# A nanobody on the helical face of dihydroneopterin aldolase

The surface covered by this nanobody is formed by two helices and their adjoining loops on 7,8-dihydroneopterin aldolase from Deinococcus. Alanines and leucines lie here among polar and charged side chains.

Target sequence: MNSRVVLQGLEFFARHGVFAAETELGARFVVDAELHYPFADLNDDLSGAVNYAEAYALIAQLVTQERFDLIETLAARIARGLLAAHLPLQRVTVRVHKPAAPVAGIFRDIYAELTLDRETQSA

Starting nanobody: EVQLQASGGGLVQPGGSLRLSCAASGITISDHYMSWYRQAPGKQREVVATILSSGGTLYQDSVEGRFTISRDMAKNTVYLQMNSLKPEDTAVYFCNAKPIYRPGENYWGQGTQVTVSS

Structure prediction before any mutation:
């Protein structure tokens, strides 16, 4: 399946991380989400599509109102939440960026990426 | 004047069930991102369950499989069915509404106490 809507570059302030300074001071996080679902037979009707305003609101809730030590865990949480809440969605790719990650080095970005498929044949 | 009237709390034994109700006036719940939050003594308020205007739902990991959020559009009311209650579920529960398409509005109801003890 090749059809998707992408929410790109969603910026949040949050306190994810293993270090106490990260929990106290917080940092900027950036989220990308690729929402994969069929575009065929939508009939220009929102009922068959993923509402990207709601997807944004759900991502914002997860990023700002939950806290995790690892961006891998946050990425997984977002991916599962998007699939659980949006029935037309068949696959989601989530990237959680932490540009200010506390790593001694010069870099533009560090991010975790997860692709999760909706299970077929399960009840 | 938006009002969210939460009710249905009480004292229940572990393993028991309660159903919370949130009757809304001044808004149409189908236009809002409706959530239940809870706050235990000494803890920060946390989101427990959310229902989207599309009907999709999201749950905190610790309650998934035990709690069910639902709504009745005709009564403009949101519910939280809480089954298999544990002492850790003891908290004041709050109903919350946020408009999906209009930033800046965030409505809270008065809390209802849920106590789970033997």
């Amino acid at each position: 399946m090749n059809s998707r809507v992408v929410l790109q570059g969603l910026e949040f302030f949050a306190r994810h991380g293993v270090f106490a300074a990260e929990t106290e001071l917080g940092a900027r996080f950036v989220v990308d989400a690729e929402l994969h679902y069929p575009f065929a037979d939508l009939n220009d009707d929102l009922s068959g599509a993923v509402n990207y305003a709601e997807a944004y609101a759900l991502i914002a809730q997860l990023v700002t109102q939950e806290r995790f030590d690892l961006i891998e865990t946050l990425a997984a949480r977002i991916a599962r939440g998007l699939l659980a809440a949006h029935l037309p969605l068949q696959r989601v790719t989530v990237r959680v960026h932490k540009p200010a990650a506390p790593v001694a080095g010069i870099f533009r970005d560090i991010y975790a990426e997860l692709t999760l498929d909706r299970e077929t044949q399960s009840a | 004047e938006v009002q969210l009237q939460a009710s249905g709390g009480g004292l229940v034994q572990p393993g028991g069930s309660l159903r919370l109700s949130c009757a809304a006036s001044g808004i149409t719940i189908s236009d809002h991102y409706m959530s239940w939050y809870r706050q235990a003594p000494g803890k920060q308020r946390e989101v427990v369950a959310t229902i989207l205007s599309s009907g999709g739902t999201l749950y905190q990991d610790s309650v998934e499989g035990r709690f069910t959020i639902s709504r009745d559009m005709a009564k403009n009311t949101v519910y939280l069915q809480m089954n298999s209650l544990k002492p850790e579920d003891t908290a004041v529960y709050f109903c919350n509404a946020k408009p999906i398409y209009r930033p800046g509005e965030n409505y809270w109801g008065q809390g209802t106490q849920v106590t789970v003890s033997s």

All structures and binding outcomes described here are computed predictions, not measurements. Numbering runs sequentially along each chain, without an antibody numbering scheme. Every edit is to the nanobody, and each design is compared with its parent, the best design so far.

## S54->M

With S54->M in CDR2, the modelled interaction gets weaker. The serine only grazes target E54 and A85, and the methionine design has no reliable placement on the target. A long hydrophobic side chain may be ill suited beside the glutamate.

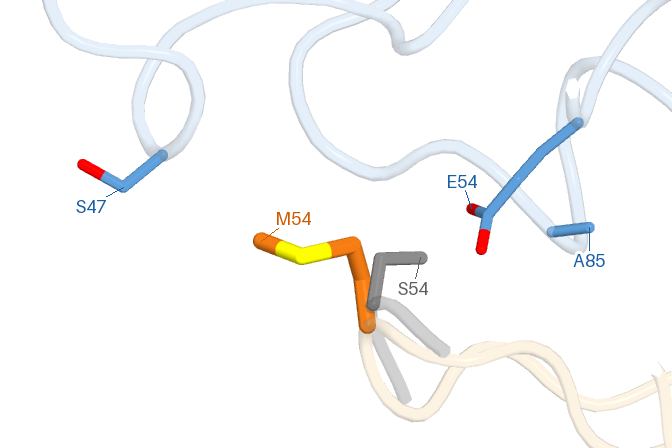
S54->M near target E54 and A85, with the old side chain gray, the new one orange and target residues blue. Each close-up shows one of several predicted models, with close polar atoms joined by dashes; the text follows the consensus of the predictions, so the two can differ.

## Y101->N

Y101->N in CDR3 weakens the modelled interaction. The tyrosine hydrogen-bonds to target N51 and rests against A53, whereas asparagine leaves the pose uncertain. Although polar, it probably lacks the reach and flat surface to do both jobs.

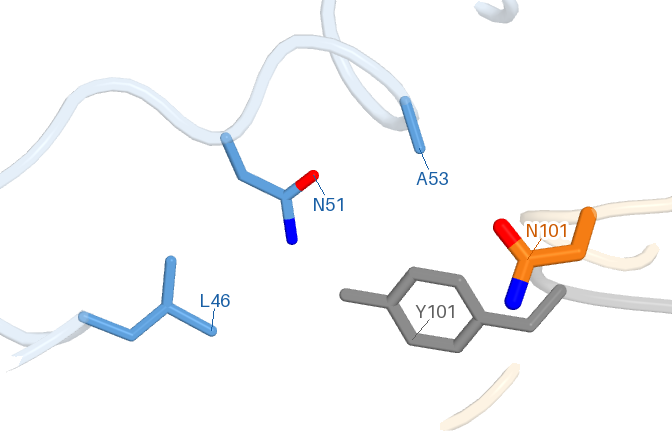
Y101->N beside target N51 and A53.

## L52->R, L58->Y and Y101->S

Combining L52->R and L58->Y in CDR2 with Y101->S makes the modelled interaction much weaker. In the parent, L52 lies against target E54 and A85, and the nanobody's L58 meets target L58, L62 and G81. Both leucines give way to larger, more polar residues while position 101 loses its ring. No dependable pose emerges, and the loss cannot be assigned to one edit.

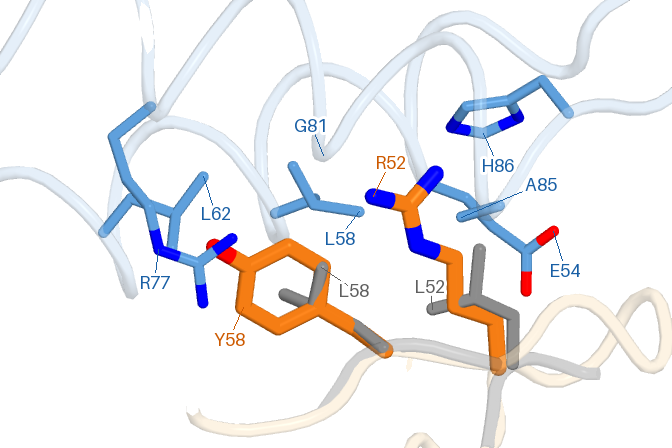
L52->R and L58->Y, laid onto the parent's pose, near target E54, L58, R77 and A85.

## T50->L

The modelled interaction becomes far weaker with T50->L in CDR2. Threonine hydrogen-bonds to target Q61, which a leucine side chain cannot do, and the complex becomes ill defined. Leucine's shape may also be awkward here, since it branches farther from the backbone than threonine.

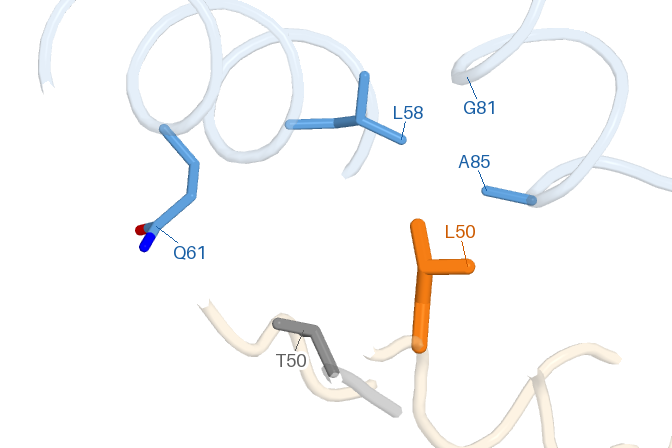
T50->L near target L58 and Q61.

## S53->R

S53->R in CDR2 greatly weakens the modelled interaction. Serine hydrogen-bonds to target E54 through both backbone and hydroxyl. Arginine complements that glutamate in charge, yet yields no settled pose, suggesting that the close fit of a small donor matters more.

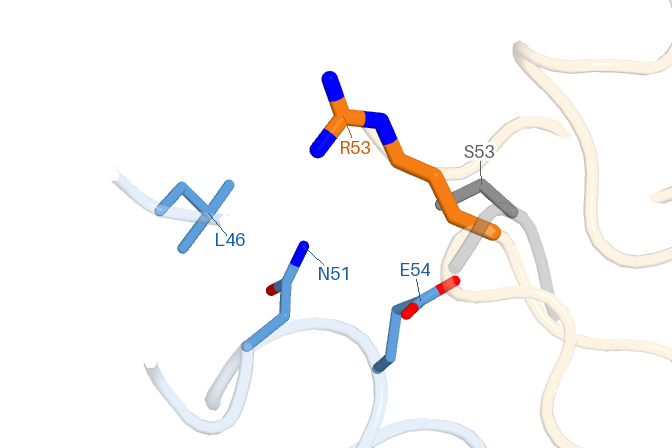
S53->R, laid onto the parent's pose, near target N51 and E54.

## L52->N, K98->T and I100->K

Together, L52->N and the CDR3 edits K98->T and I100->K give a weaker modelled interaction. K98 has no steady partner in this parent, but L52 and I100 both lean on target E54, and L52 also reaches A85. The new arrangement is uncertain. Losing hydrophobic cover may contribute, though the edits are not separated.

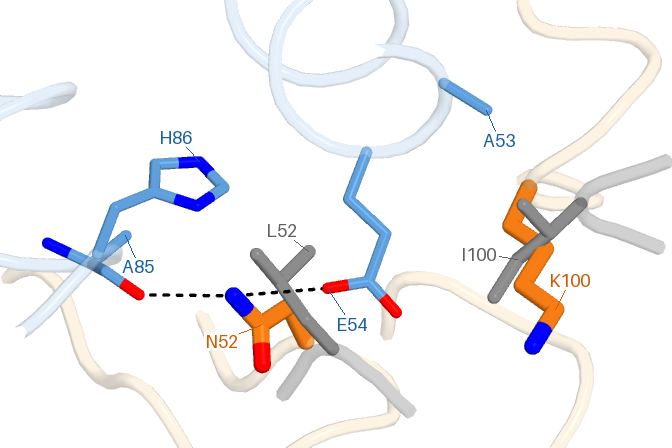
L52->N and I100->K around target A53, E54 and A85.

## G56->W

After G56->W in CDR2, the modelled interaction is much weaker. Glycine just brushes target A85, and the tryptophan design finds no convincing position. The indole may crowd the helix, or the loop may need glycine's backbone freedom.

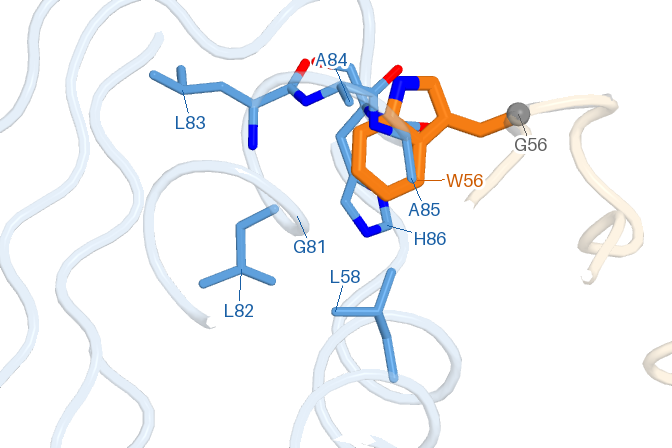
G56->W, laid onto the parent's pose, near target G81, A84 and A85.

## L58->R

On its own, L58->R makes the modelled interaction far weaker. The leucine's contacts with target L58, L62 and G81 give way to an unresolved pose. Arginine is longer and brings positive charge near target R77, so crowding and repulsion are both plausible.

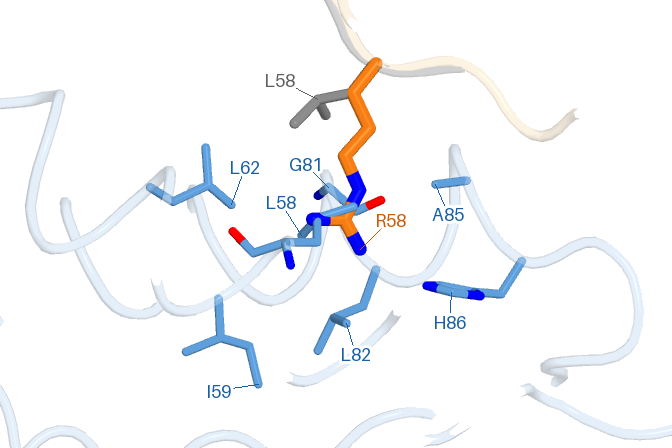
L58->R, laid onto the parent's pose, among target L58, L62 and G81.

## Y33->F, L52->K and Y59->S

Y33->F in CDR1, with L52->K and Y59->S in CDR2, sharply weakens the modelled interaction. Y33 covers target A57 and Q61 and hydrogen-bonds to the latter, while the backbone of Y59 bonds to target R77. The edits remove the hydroxyl at 33, put a charge on the leucine site facing A85, and shrink residue 59. With no trustworthy pose, their shares remain unknown.

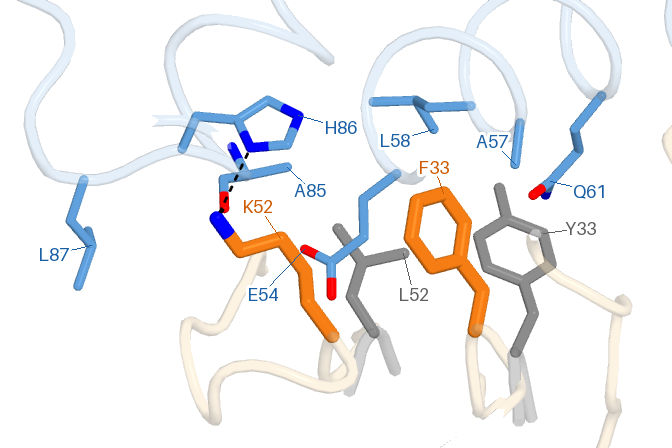
Y33->F and L52->K near target E54, A57, Q61 and A85.

## Y33->L, T57->I and L58->D

Y33->L, with T57->I and L58->D in CDR2, makes the modelled interaction much stronger. Aspartate 58 forms a salt bridge with target R77 and still touches target L58, while giving up L62 and G81. L33 keeps the contact with target A57 but loses those with Q61. I57, like the threonine, only skims target A84 and A85.

Elsewhere, framework V47 shifts from target Q61 to E66, and the backbone of the nanobody's S54 gains a hydrogen bond to target E54. The salt bridge is an attractive explanation, given the result with arginine at 58, but no edit is isolated. All three are carried forward in the new parent.

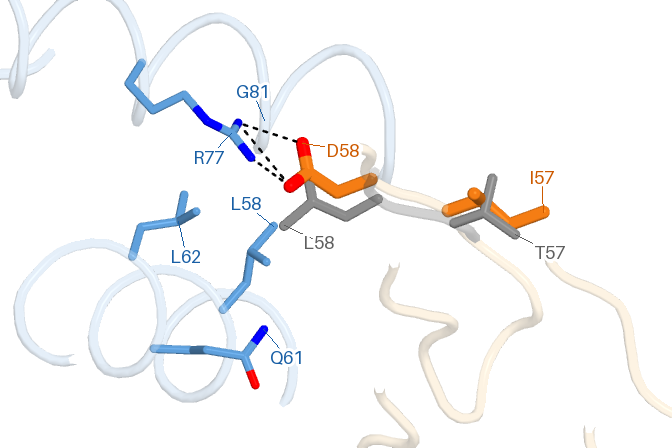
T57->I and L58->D near target L58, R77 and G81.

## L52->T, S53->K and I100->D

The modelled interaction turns far weaker with L52->T, S53->K and I100->D. All three original residues contact target E54, and I100 in this parent also meets A53. The pose is no longer well defined. Lysine removes the serine hydroxyl, threonine offers less hydrophobic surface, and aspartate places an acid beside an acid; any of these could contribute.

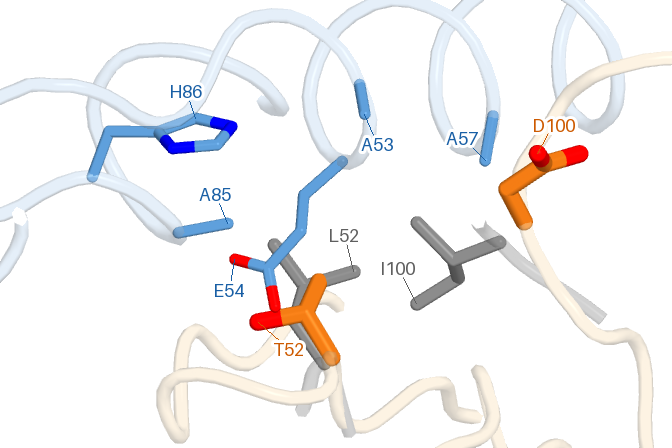
L52->T and I100->D, laid onto the parent's pose, near target A53, E54 and A85.

## K98->L

K98->L strengthens the modelled interaction. In this parent the lysine hydrogen-bonds to target Q61, whereas leucine makes only glancing contact with A57. The backbone of nanobody V47 gains a hydrogen bond to target E66, but D58 loses contact with target L58, and Y59 loses its bond to R77.

These exchanges do not clearly explain the gain, although leucine may be easier to bury than a charged amine. This design becomes the parent.

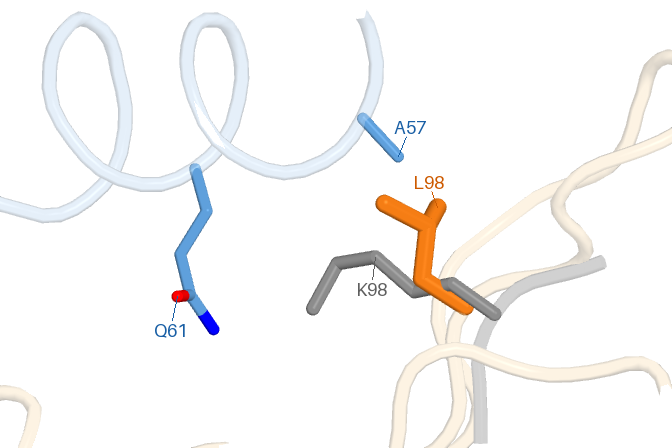
K98->L beside target A57 and Q61.

## L33->R

With L33->R, the modelled interaction gets much weaker. Leucine sits against target A57, while arginine leaves the nanobody without a clear placement. The alanine's methyl group offers nothing to compensate a partly buried charge, which may account for the loss.

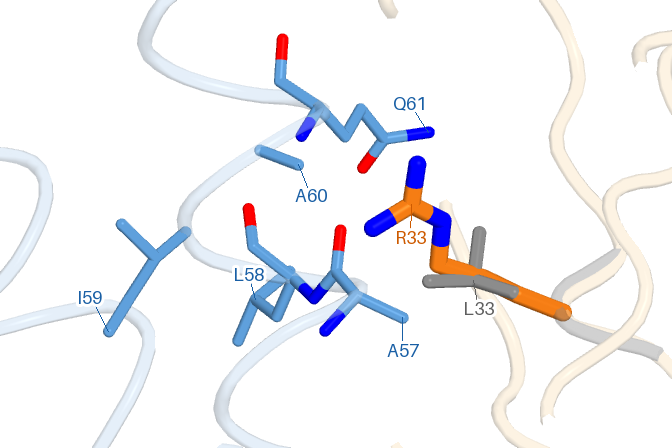
L33->R, laid onto the parent's pose, near target A57, L58 and Q61.

## T50->I

T50->I gives a stronger modelled interaction. The hydrogen bond to target Q61 is exchanged for hydrophobic contact with target L58, and nanobody L33 now reaches L58 and Q61 as well. The gain comes despite framework E46 approaching the like-charged target E66.

The threonine's hydrogen bond is therefore dispensable here. Isoleucine keeps threonine's branching next to the backbone, which may explain why it fares better than leucine, though leucine was tried in a different parent. The edit is carried forward.

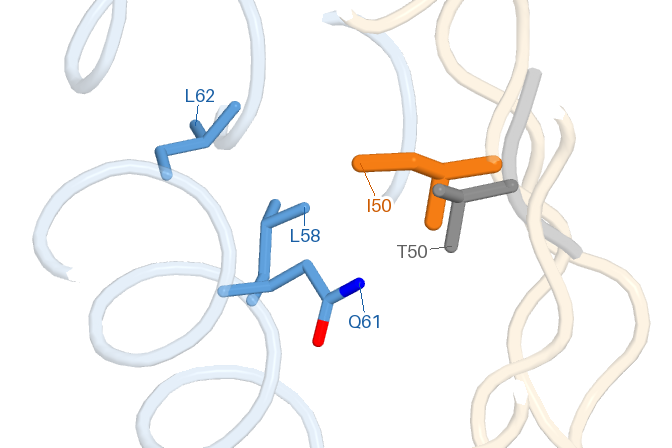
T50->I near target L58, Q61 and L62.

## L33->F, Y59->H and I100->P

L33->F, Y59->H and I100->P together leave the modelled interaction far weaker. L33 now fits against target A57, L58 and Q61, I100 covers A53 and E54, and Y59 barely reaches R77. No reliable pose remains. A rigid ring at 33 or a proline constraining CDR3 could disturb the fit, but neither is tested alone.

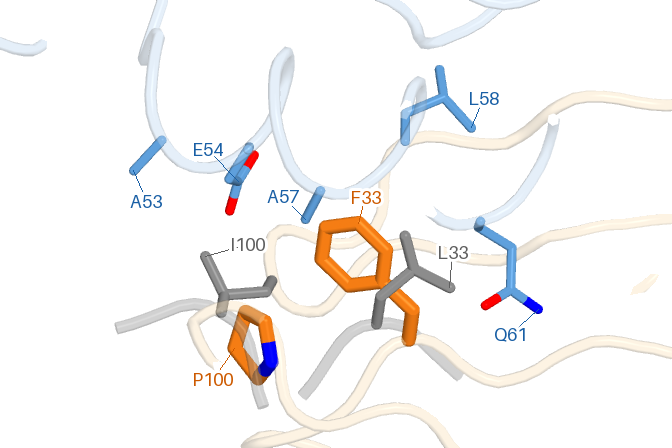
L33->F and I100->P along target A53, E54, A57, L58 and Q61.

## I50->V, I57->Y and I100->T

With I50->V, I57->Y and I100->T, the modelled interaction is much weaker. Valine, one carbon shorter, loses steady contact with target L58. Y57 still only grazes target A84 and A85, and T100 retains A53 and E54. Nanobody S53 loses its side-chain hydrogen bond to target E54, and E46 moves away from target E66.

Reach as well as branching may matter at position 50, although the combined edits leave this an inference. The parent is retained.

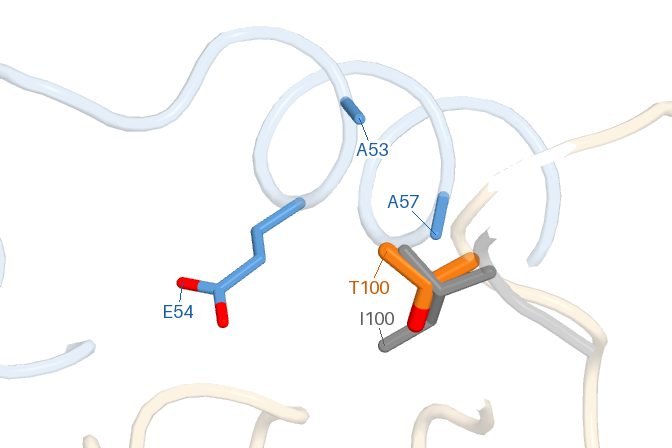
I100->T beside target A53, E54 and A57.

## What the target wants from a binder

The best design carries Y33->L, T50->I, T57->I, L58->D and K98->L. Its modelled interaction is much stronger than that of the starting nanobody, and its interface is confidently predicted.

Final nanobody: EVQLQASGGGLVQPGGSLRLSCAASGITISDHLMSWYRQAPGKQREVVAIILSSGGIDYQDSVEGRFTISRDMAKNTVYLQMNSLKPEDTAVYFCNALPIYRPGENYWGQGTQVTVSS

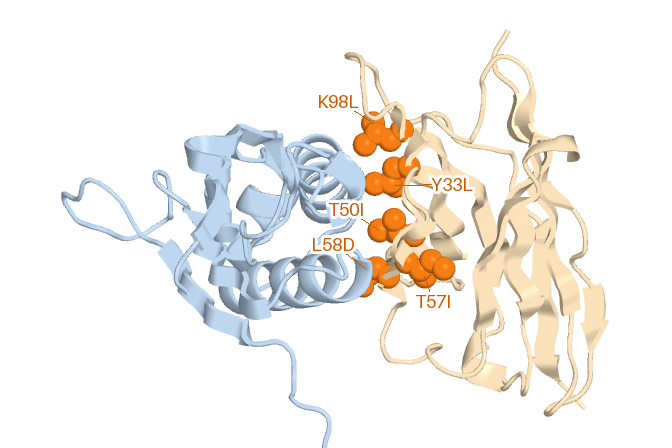
The final complex, with the target pale blue, the nanobody pale orange and side chains that differ from the start as orange spheres.

The predictions favor medium-sized aliphatic side chains over the target's helical surface. Nanobody L33, I50 and L98 cover the patch formed by target A57 and L58, while L52 and I100 extend the cover to target A53, E54 and A85.

Around this core they favor well-placed polar partners. The small hydroxyls and backbone of nanobody S53 and S54 hold target E54, and Y101 reaches target N51. The acids D58 and D61 pair with target R77 and R80. Target Q61 takes hydrogen bonds from nanobody S35, Y37, N96 and N106, while framework Q44, V47 and W108 meet the target loop from Q65 to R67. Of these polar and framework positions, only 53, 54, 58 and 101 were varied.

The predictions argue against arginine at nanobody positions 33, 53 and 58, bulk at 54 and 56, shortening Y101 and, at least in the starting design, leucine at 50. Every design replacing L52 or I100 also has a weaker modelled interaction, though always alongside other edits.